Q: What are the two sequences?

A: The target is the bacterial protein septicolysin: MKLAEALNLRADLNKRISQLRMRLLSNAKVQENDVPAEDPEDLITELNQCLIEFEEIIGRINTTNCKTFYNDMSITELLAKRDAMALKASILRDFLVSASEKIDRYSNKEIRILSTVDVRKFQIEVDKISKELRQLDTKLQELNWTTELL

The starting design is a 92-residue minibinder: GDLSNLSLDDLDEIFDDADDDDAALQKFAEILSKHYSSEEMKKIFDRMAELLDEANDDLYKNQGTDPEHDRELEREINKRAQRELYRELMNQ

This is the structural model for those sequences.
């Protein structure tokens, strides 16, 4: 099984577990003299099986990510780098929107409200991060489809 | 591999239906993985990386930068690169 297929299986198990949670909650109580639409014991049995599979696939994915390397970085380290770069880009974009907003209100005393930074310099930095992030995401997709699950 | 079952319209639908650019790339990669070996997939992704840089350089040269429209520009960079990759693969 490829690492990407394991990631898809984990996502599918997550969806099944979420659906079982909702089905359990919907069948937790009934009116007097009624029975639930689905037997909660059957739902719990299915949930337990999904959780066994979920625990196993998470363990194997994490082991694979820690033991697969690209340019001396594990997939785990590459994912951490991606997440940090994405957060930085998001924060700088929000900052640049705020710094670039037109100053449109008051002062009756000719006091100007000015941007604290060179907006163009930071836009260049965001563009650079965005370019590097696309390259990293493309490499991570390659690794997911070219790596066998351990 | 043979991608004859996937049209440009199908690719555009994948892109339009996806929650974000990563989801679109993942779906496109999944389709490619059914038709190409691991060694071929490595070359395909190396080419995708080049096409992303080309699309980035072309779109920024022609449009400039606007923080309010950055998400639209990011989406267009990814879409152009995936469409061009598809065209190159169909010509093999």
């Amino acid at each position: 099984m490829k690492l990407a297929e394991a990631l898809n299986l984990r996502a599918d198990l997550n969806k099944r577990i979420s659906q079982l949670r909702m089905r359990l909650l919907s069948n937790a109580k009934v009116q007097e003299n009624d029975v639930p639409a689905e037997d909660p014991e059957d739902l719990i049995t299915e949930l337990n099986q999904c959780l066994i599979e979920f625990e196993e696939i998470i363990g194997r994915i994490n082991t694979t990510n820690c033991k697969t390397f690209y340019n001396d970085m594990s997939i785990t380290e590459l994912l951490a780098k991606r997440d940090a770069m994405a957060l930085k880009a998001s924060i700088l974009r929000d900052f640049l929107v705020s710094a670039s907003e037109k100053i449109d209100r008051y002062s009756n005393k000719e006091i100007r409200i000015l941007s604290t930074v060179d907006v163009r310099k930071f836009q260049i930095e965001v563009d650079k991060i965005s370019k590097e992030l696309r390259q990293l995401d493309t490499k991570l997709q390659e690794l997911n489809w070219t790596t066998e699950l351990l | 591999g043979d991608l004859s079952n996937l049209s440009l319209d199908d690719l555009d639908e994948i892109f339009d239906d996806a929650d974000d650019d990563d989801a679109a790339l993942q779906k496109f990669a999944e389709i490619l993985s059914k038709h190409y070996s691991s060694e071929e997939m490595k070359k395909i992704f190396d080419r995708m990386a080049e096409l992303l840089d080309e699309a980035n350089d072309d779109l920024y040269k022609n449009q400039g930068t606007d923080p309010e429209h950055d998400r639209e520009l990011e989406r267009e960079i990814n879409k152009r690169a995936q469409r061009e990759l598809y065209r190159e693969l169909m010509n093999q």

Q: Where does it sit?

A: Binder helices 2, 3 and 4 and a loop meet a mostly helical target surface, running from Arg93 and Asp127 past Arg134 to Gln141 and Trp145. All structures and outcomes here are computed by a prediction model, and real binding may differ.

Q: What does L25D+S33K do? In helix 2, Leu25 rests on target Gln141 and Ser33 on target Trp145.

A: It ranks far worse than the start. The model finds no reliable placement for the binder. Aspartate near target Asp137 may be repelled, or lysine may crowd the tryptophan.

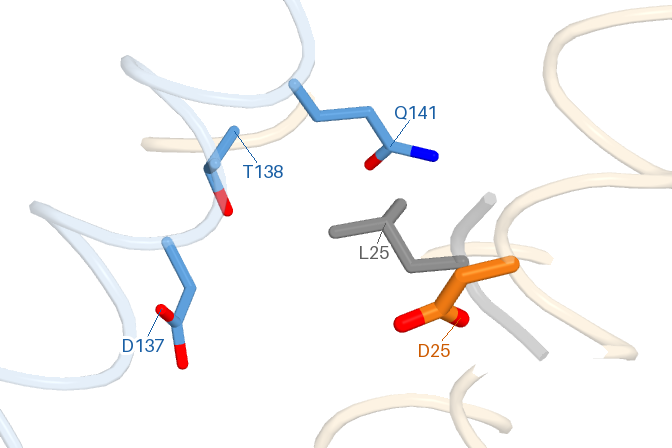
L25D beside target Asp137, Thr138 and Gln141, with the old side chain gray, the new one orange and the target blue. Here and below, any dashes link polar atoms that lie close in one sampled model; some don't hold up in repeat predictions, and the text doesn't count them.

Q: And D57E+I77A? Asp57 in helix 3 pairs with target Lys131, and Ile77 in helix 4 leans on target Arg134.

A: The ranking hardly moves, so the start remains the running best. Neither new residue keeps a steady contact, but binder Asp53 gains a salt bridge to Arg134, which may compensate.

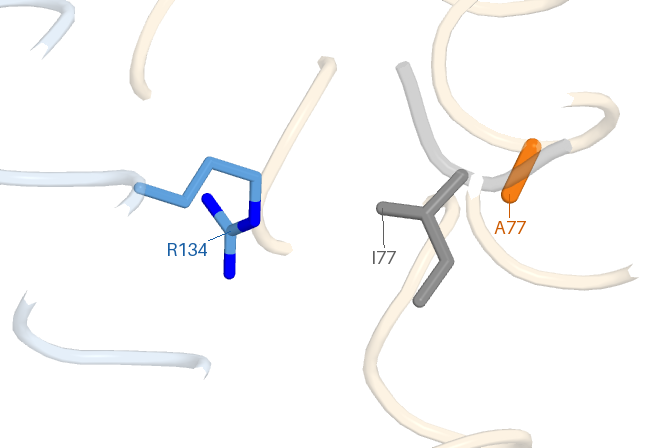
I77A next to target Arg134.

Q: What about F45L+E74Q? Phe45 in helix 3 covers target Thr138, Gln141 and Glu142. Glu74 in helix 4 forms salt bridges with target Arg93 and Arg134 and a hydrogen bond with Ser130.

A: This is predicted to impair binding severely, and the binder's position becomes uncertain. Removing the negative charge between two arginines is a plausible cause, though the smaller residue at 45 could contribute.

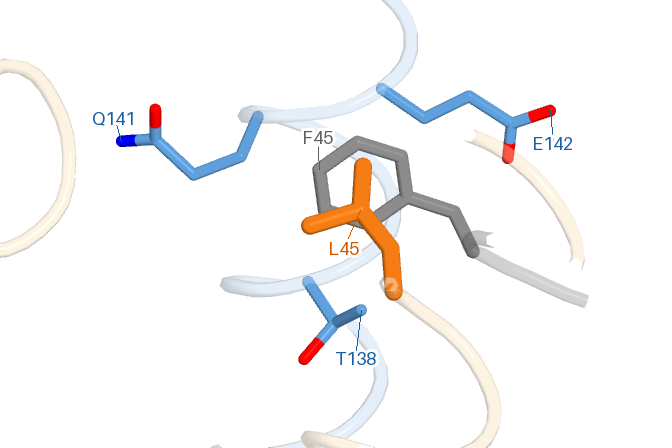
F45L among target Thr138, Gln141 and Glu142.

Q: How does D22N+N62E fare? Asp22 in helix 2 lies near target Asp137, while Asn62 in helix 3 has no steady partner.

A: The modelled interaction gets stronger, making this the running best. Asn22 grazes target Arg82, Asp137 and Gln141, Glu62 stays free, and binder Gln26 now meets Gln141. Relief of repulsion between the aspartates is the likeliest explanation.

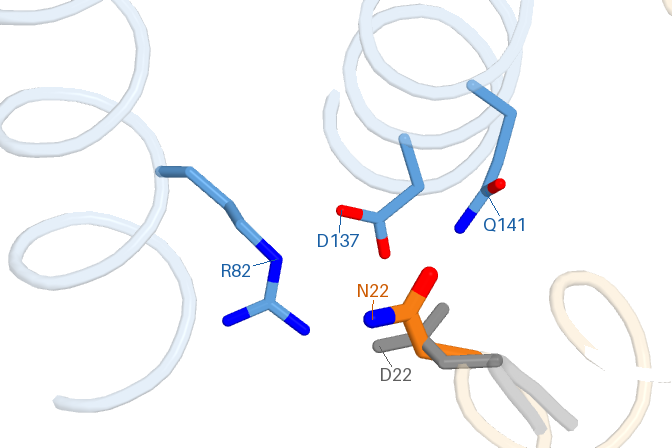
D22N with target Arg82, Asp137 and Gln141.

Q: What happens with L25E+R71D? Leu25 touches target Gln141, and Arg71 in helix 4 pairs with target Asp94.

A: The design ranks far below the running best, with no dependable arrangement of the chains. Both replacements probably put acid near acid: position 25 by target Asp137, and position 71 by its former partner.

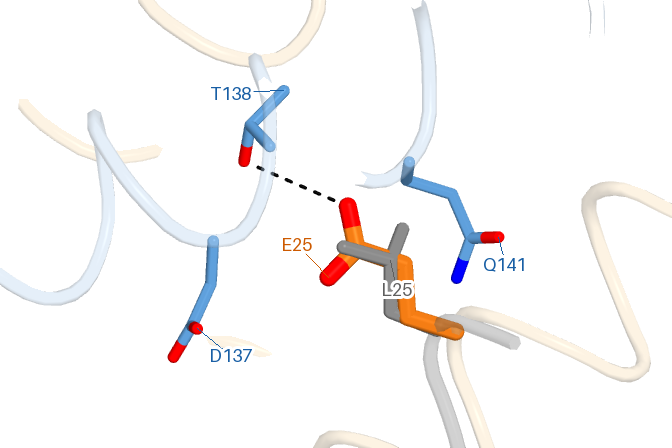
L25E near target Asp137, Thr138 and Gln141.

Q: And D70S+E74D, in helix 4? Asp70 pairs with target Arg93 and hydrogen-bonds to Gln123, but lies close to Asp127. Glu74 bridges target Arg93 and Arg134.

A: The pair is expected to enhance affinity and joins the running best. Ser70 hydrogen-bonds to Arg93 and Gln123, Asp74 keeps the Arg134 salt bridge, and binder Asn78 also reaches Arg134. Serine may preserve polar bonding without repelling Asp127, although neither replacement is tested alone.

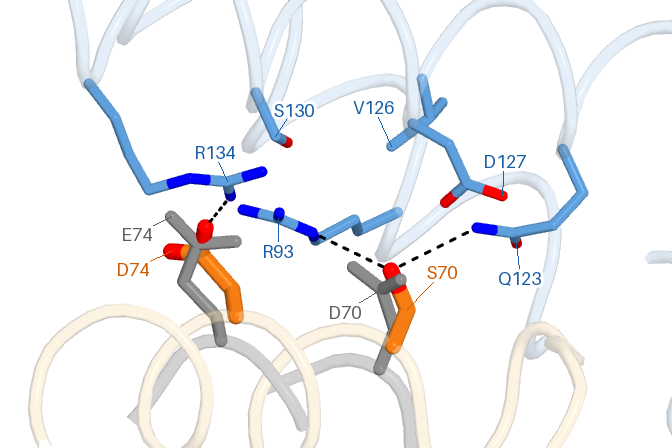
D70S+E74D facing target Arg93, Gln123, Asp127, Ser130 and Arg134.

Q: What of E30D+A49S? Glu30 in helix 2 lies against target Trp145, and the backbone of Ala49 in helix 3 hydrogen-bonds to target Gln135.

A: Predicted binding is about the same, and neither is kept. Asp30 bonds to target Asn8 instead, and Ser49 adds a hydrogen bond to Gln135. Such bonds may merely replace ones made with water.

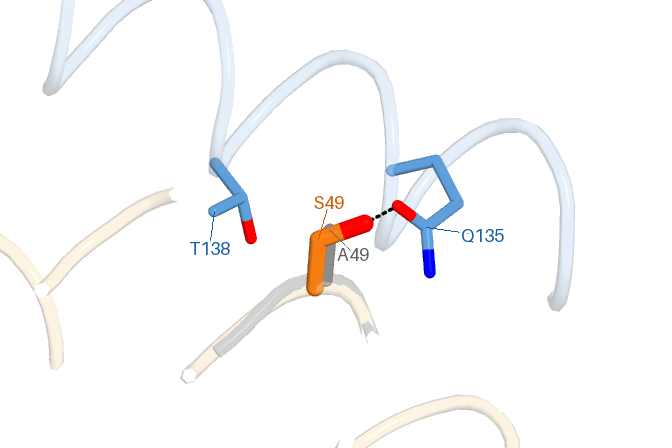
A49S beside target Gln135 and Thr138.

Q: And Y60M+Q63G, in helix 3? Tyr60 rests on target Asp127 and hydrogen-bonds to it; Gln63 has no lasting contact.

A: It ranks level with the running best, which stays. Met60 still lies against Asp127, and Gly63 brushes target Arg120 and Ile124. The tyrosine hydroxyl seems dispensable, perhaps because binder Thr65 now bonds to Asp127 through its backbone.

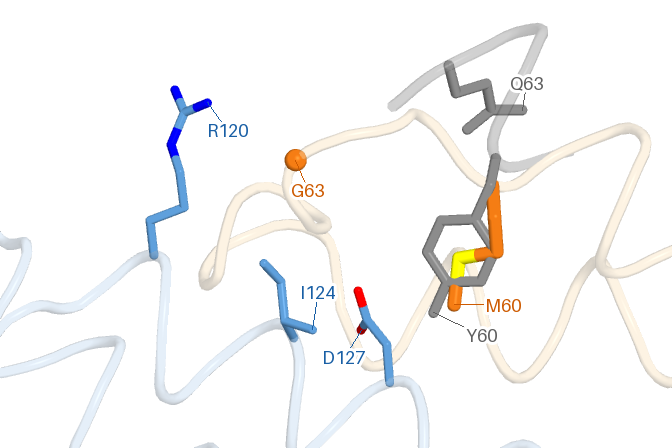
Y60M+Q63G near target Arg120, Ile124 and Asp127.

Q: What does K42H+F45Y do? In helix 3, Lys42 touches target Glu142, and Phe45 spans target Thr138, Gln141, Glu142 and Trp145.

A: It is predicted to destabilize the complex and is dropped. His42 hydrogen-bonds to Glu142 and touches target Thr146, while Tyr45 loses Trp145. Mostly neutral histidine may complement glutamate less well, or the added hydroxyl may fit awkwardly.

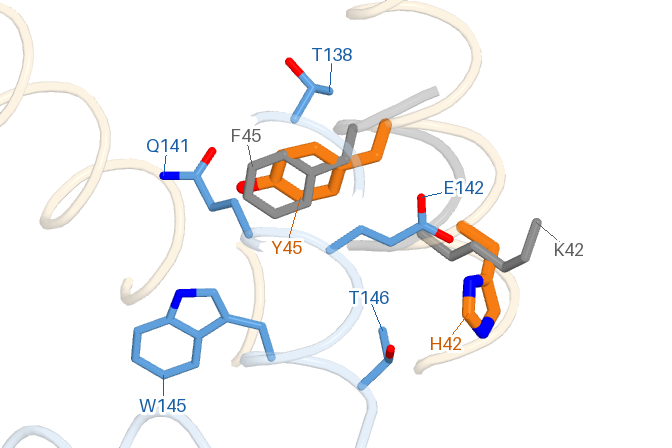
K42H+F45Y against target Thr138, Gln141, Glu142, Trp145 and Thr146.

Q: How about E30L+S70W? Glu30 contacts target Trp145, and Ser70 hydrogen-bonds to target Arg93 and Gln123.

A: The modelled interaction gets weaker. Leu30 keeps Trp145, but Trp70 lies on Arg93 without either hydrogen bond. Binder Pro67 loses target Val97 and Val119, suggesting that the large ring displaces the loop.

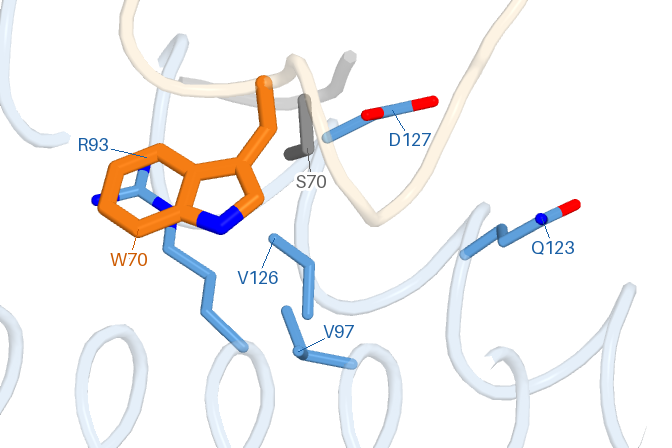
S70W amid target Arg93, Val97, Gln123, Val126 and Asp127.

Q: And E30D+S33G? Both original helix 2 residues lie against target Trp145.

A: This ranks better and becomes the running best. Asp30 bonds to target Asn8 while keeping Trp145, which Gly33 only skims. Binder Leu25 gains target Asp137, and Ala29 gains Gln141. Since E30D brought no gain alongside A49S, glycine may be letting the helix settle closer, but that is an inference.

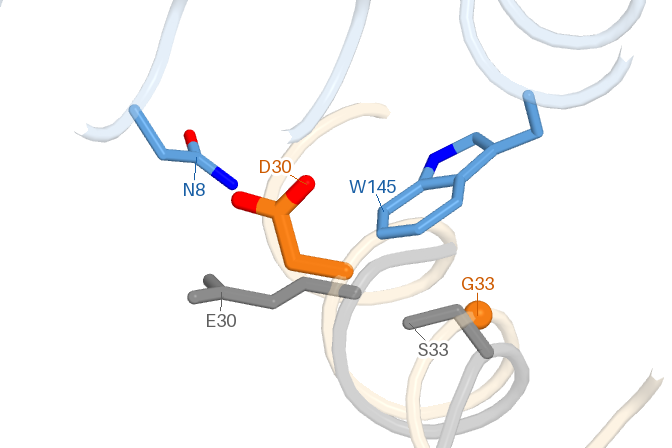
E30D+S33G with target Asn8 and Trp145.

Q: What about F45A+A49S? Phe45 covers target Thr138, Gln141 and Glu142, and Ala49's backbone bonds to target Gln135.

A: Expected affinity is essentially unchanged, so the running best stands. Ala45 touches only Glu142, Ser49 again adds a bond to Gln135, and binder Asp30 gains one to target Trp145. The ring appears dispensable here, which points suspicion for the F45L+E74Q result toward the lost charge.

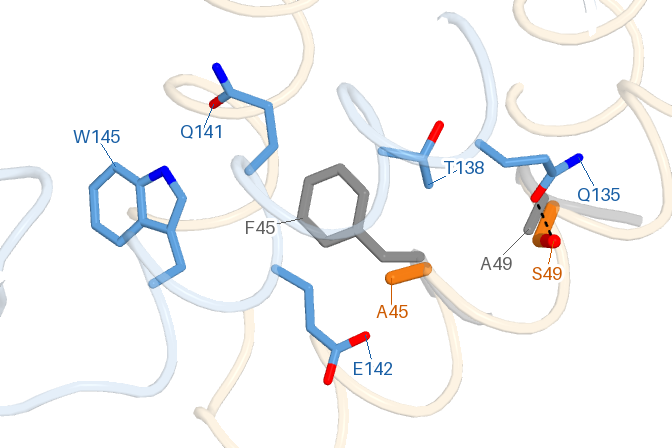
F45A+A49S near target Gln135, Thr138, Gln141, Glu142 and Trp145.

Q: And D66L+I77Y? Asp66 in the loop grazes target Gln123, and Ile77 leans on target Arg134.

A: A large drop in affinity is expected. Leu66 has no steady contact, and Tyr77 still meets Arg134. In the loop, binder Thr65 loses its bond to target Asp127 and Pro67 loses Leu96. Leucine may unsettle the loop, or tyrosine may be too bulky where alanine was tolerated.

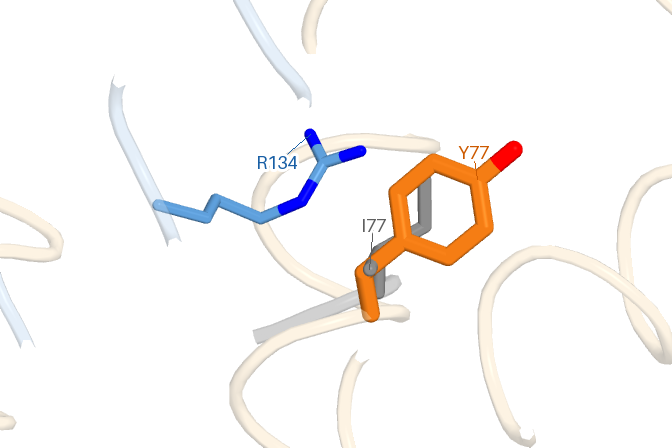
I77Y beside target Arg134.

Q: What happens with A29F+N56D? Ala29 in helix 2 touches target Gln141, and Asn56 in helix 3 hydrogen-bonds to target Arg134.

A: The design ranks worse, although Asp56 forms a salt bridge with Arg134. Phe29 reaches Gln141, but binder Leu25 and Gln26 lose it, so the ring may be propping helix 2 away.

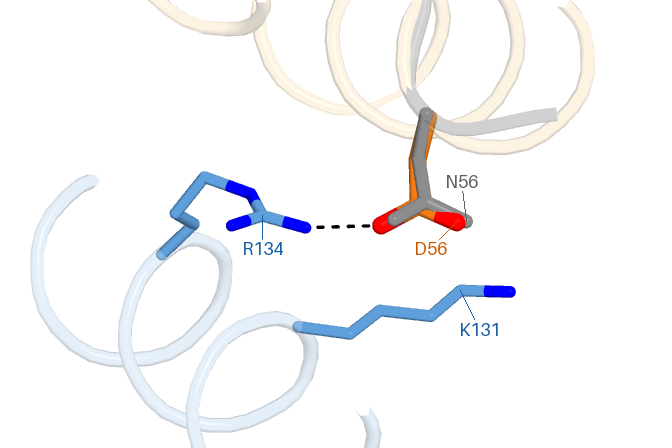
N56D near target Lys131 and Arg134.

Q: And L25H+D74N? Leu25 lies on target Asp137 and Gln141, and Asp74 pairs with target Arg134.

A: These replacements are predicted to impair binding. His25 keeps only Asp137, and Asn74 trades the salt bridge for a hydrogen bond. Binder Asp30 also loses target Asn8 and Trp145. Poorer packing at 25 or lost charge at 74 could be responsible.

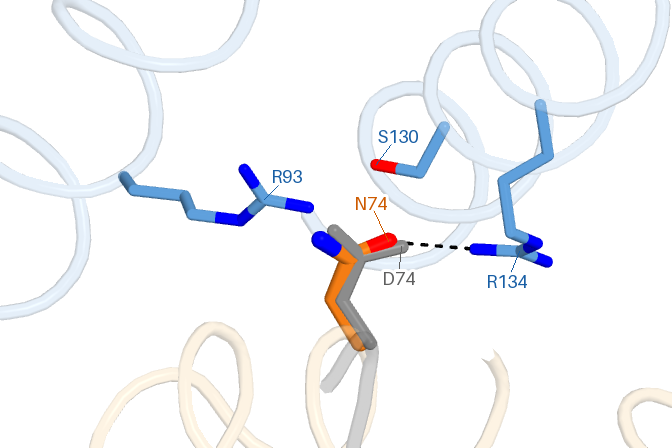
D74N with target Arg93, Ser130 and Arg134.

Q: What does L52R+N78Y do? Leu52 in helix 3 and Asn78 in helix 4 both rest against target Arg134.

A: The modelled interaction gets much weaker. Arg52 leaves Arg134 to bond with target Thr138, while Tyr78 stays against Arg134. Binder Leu25, Gln26 and Ala29 all lose target Gln141. Repulsion between the arginines or the added bulk may shift the binder.

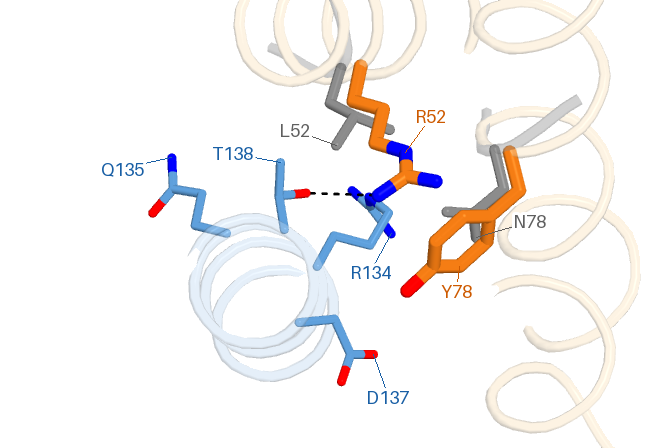
L52R+N78Y around target Arg134, Gln135, Asp137 and Thr138.

Q: Which design is best overall?

A: The one combining D22N+N62E, D70S+E74D and E30D+S33G, which ranks far better than the start and has a confidently predicted interface: GDLSNLSLDDLDEIFDDADDDNAALQKFADILGKHYSSEEMKKIFDRMAELLDEANDDLYKEQGTDPEHSRELDREINKRAQRELYRELMNQ

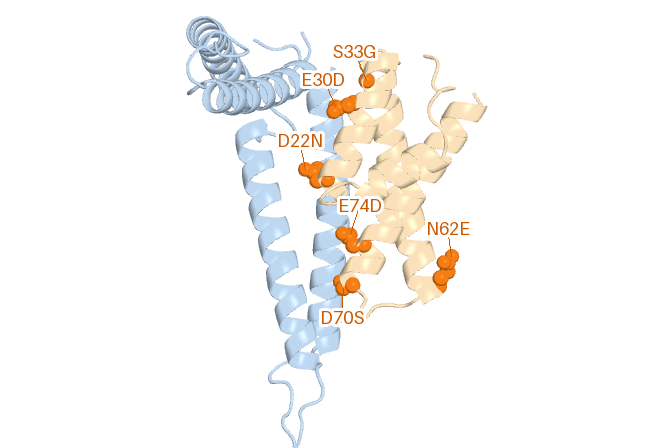
The final complex, with the target pale blue, the binder pale orange and changed side chains as orange spheres.

Q: What does this target want from a binder?

A: Every replacement comes in a pair, so individual preferences are inferred. Around target Arg134, the predictions favor an acid at binder position 74, leucine at 52 and modest side chains at 77 and 78. They favor neutral polar residues at 22 and 70, near target Asp137 and Asp127, and positive ones at 71 and 42, facing target Asp94 and Glu142.

Along target Gln141 and Trp145, they favor a compact helix 2, with Leu25, Ala29, Asp30 and Gly33. Binder Pro67 supplies nonpolar packing on target Leu96, Val97 and Val119, while positions 45, 49, 57 and 60 tolerate some change. The predictions argue against placing like charges together, neutralizing position 74, or putting large rings at 29, 70, 77 or 78.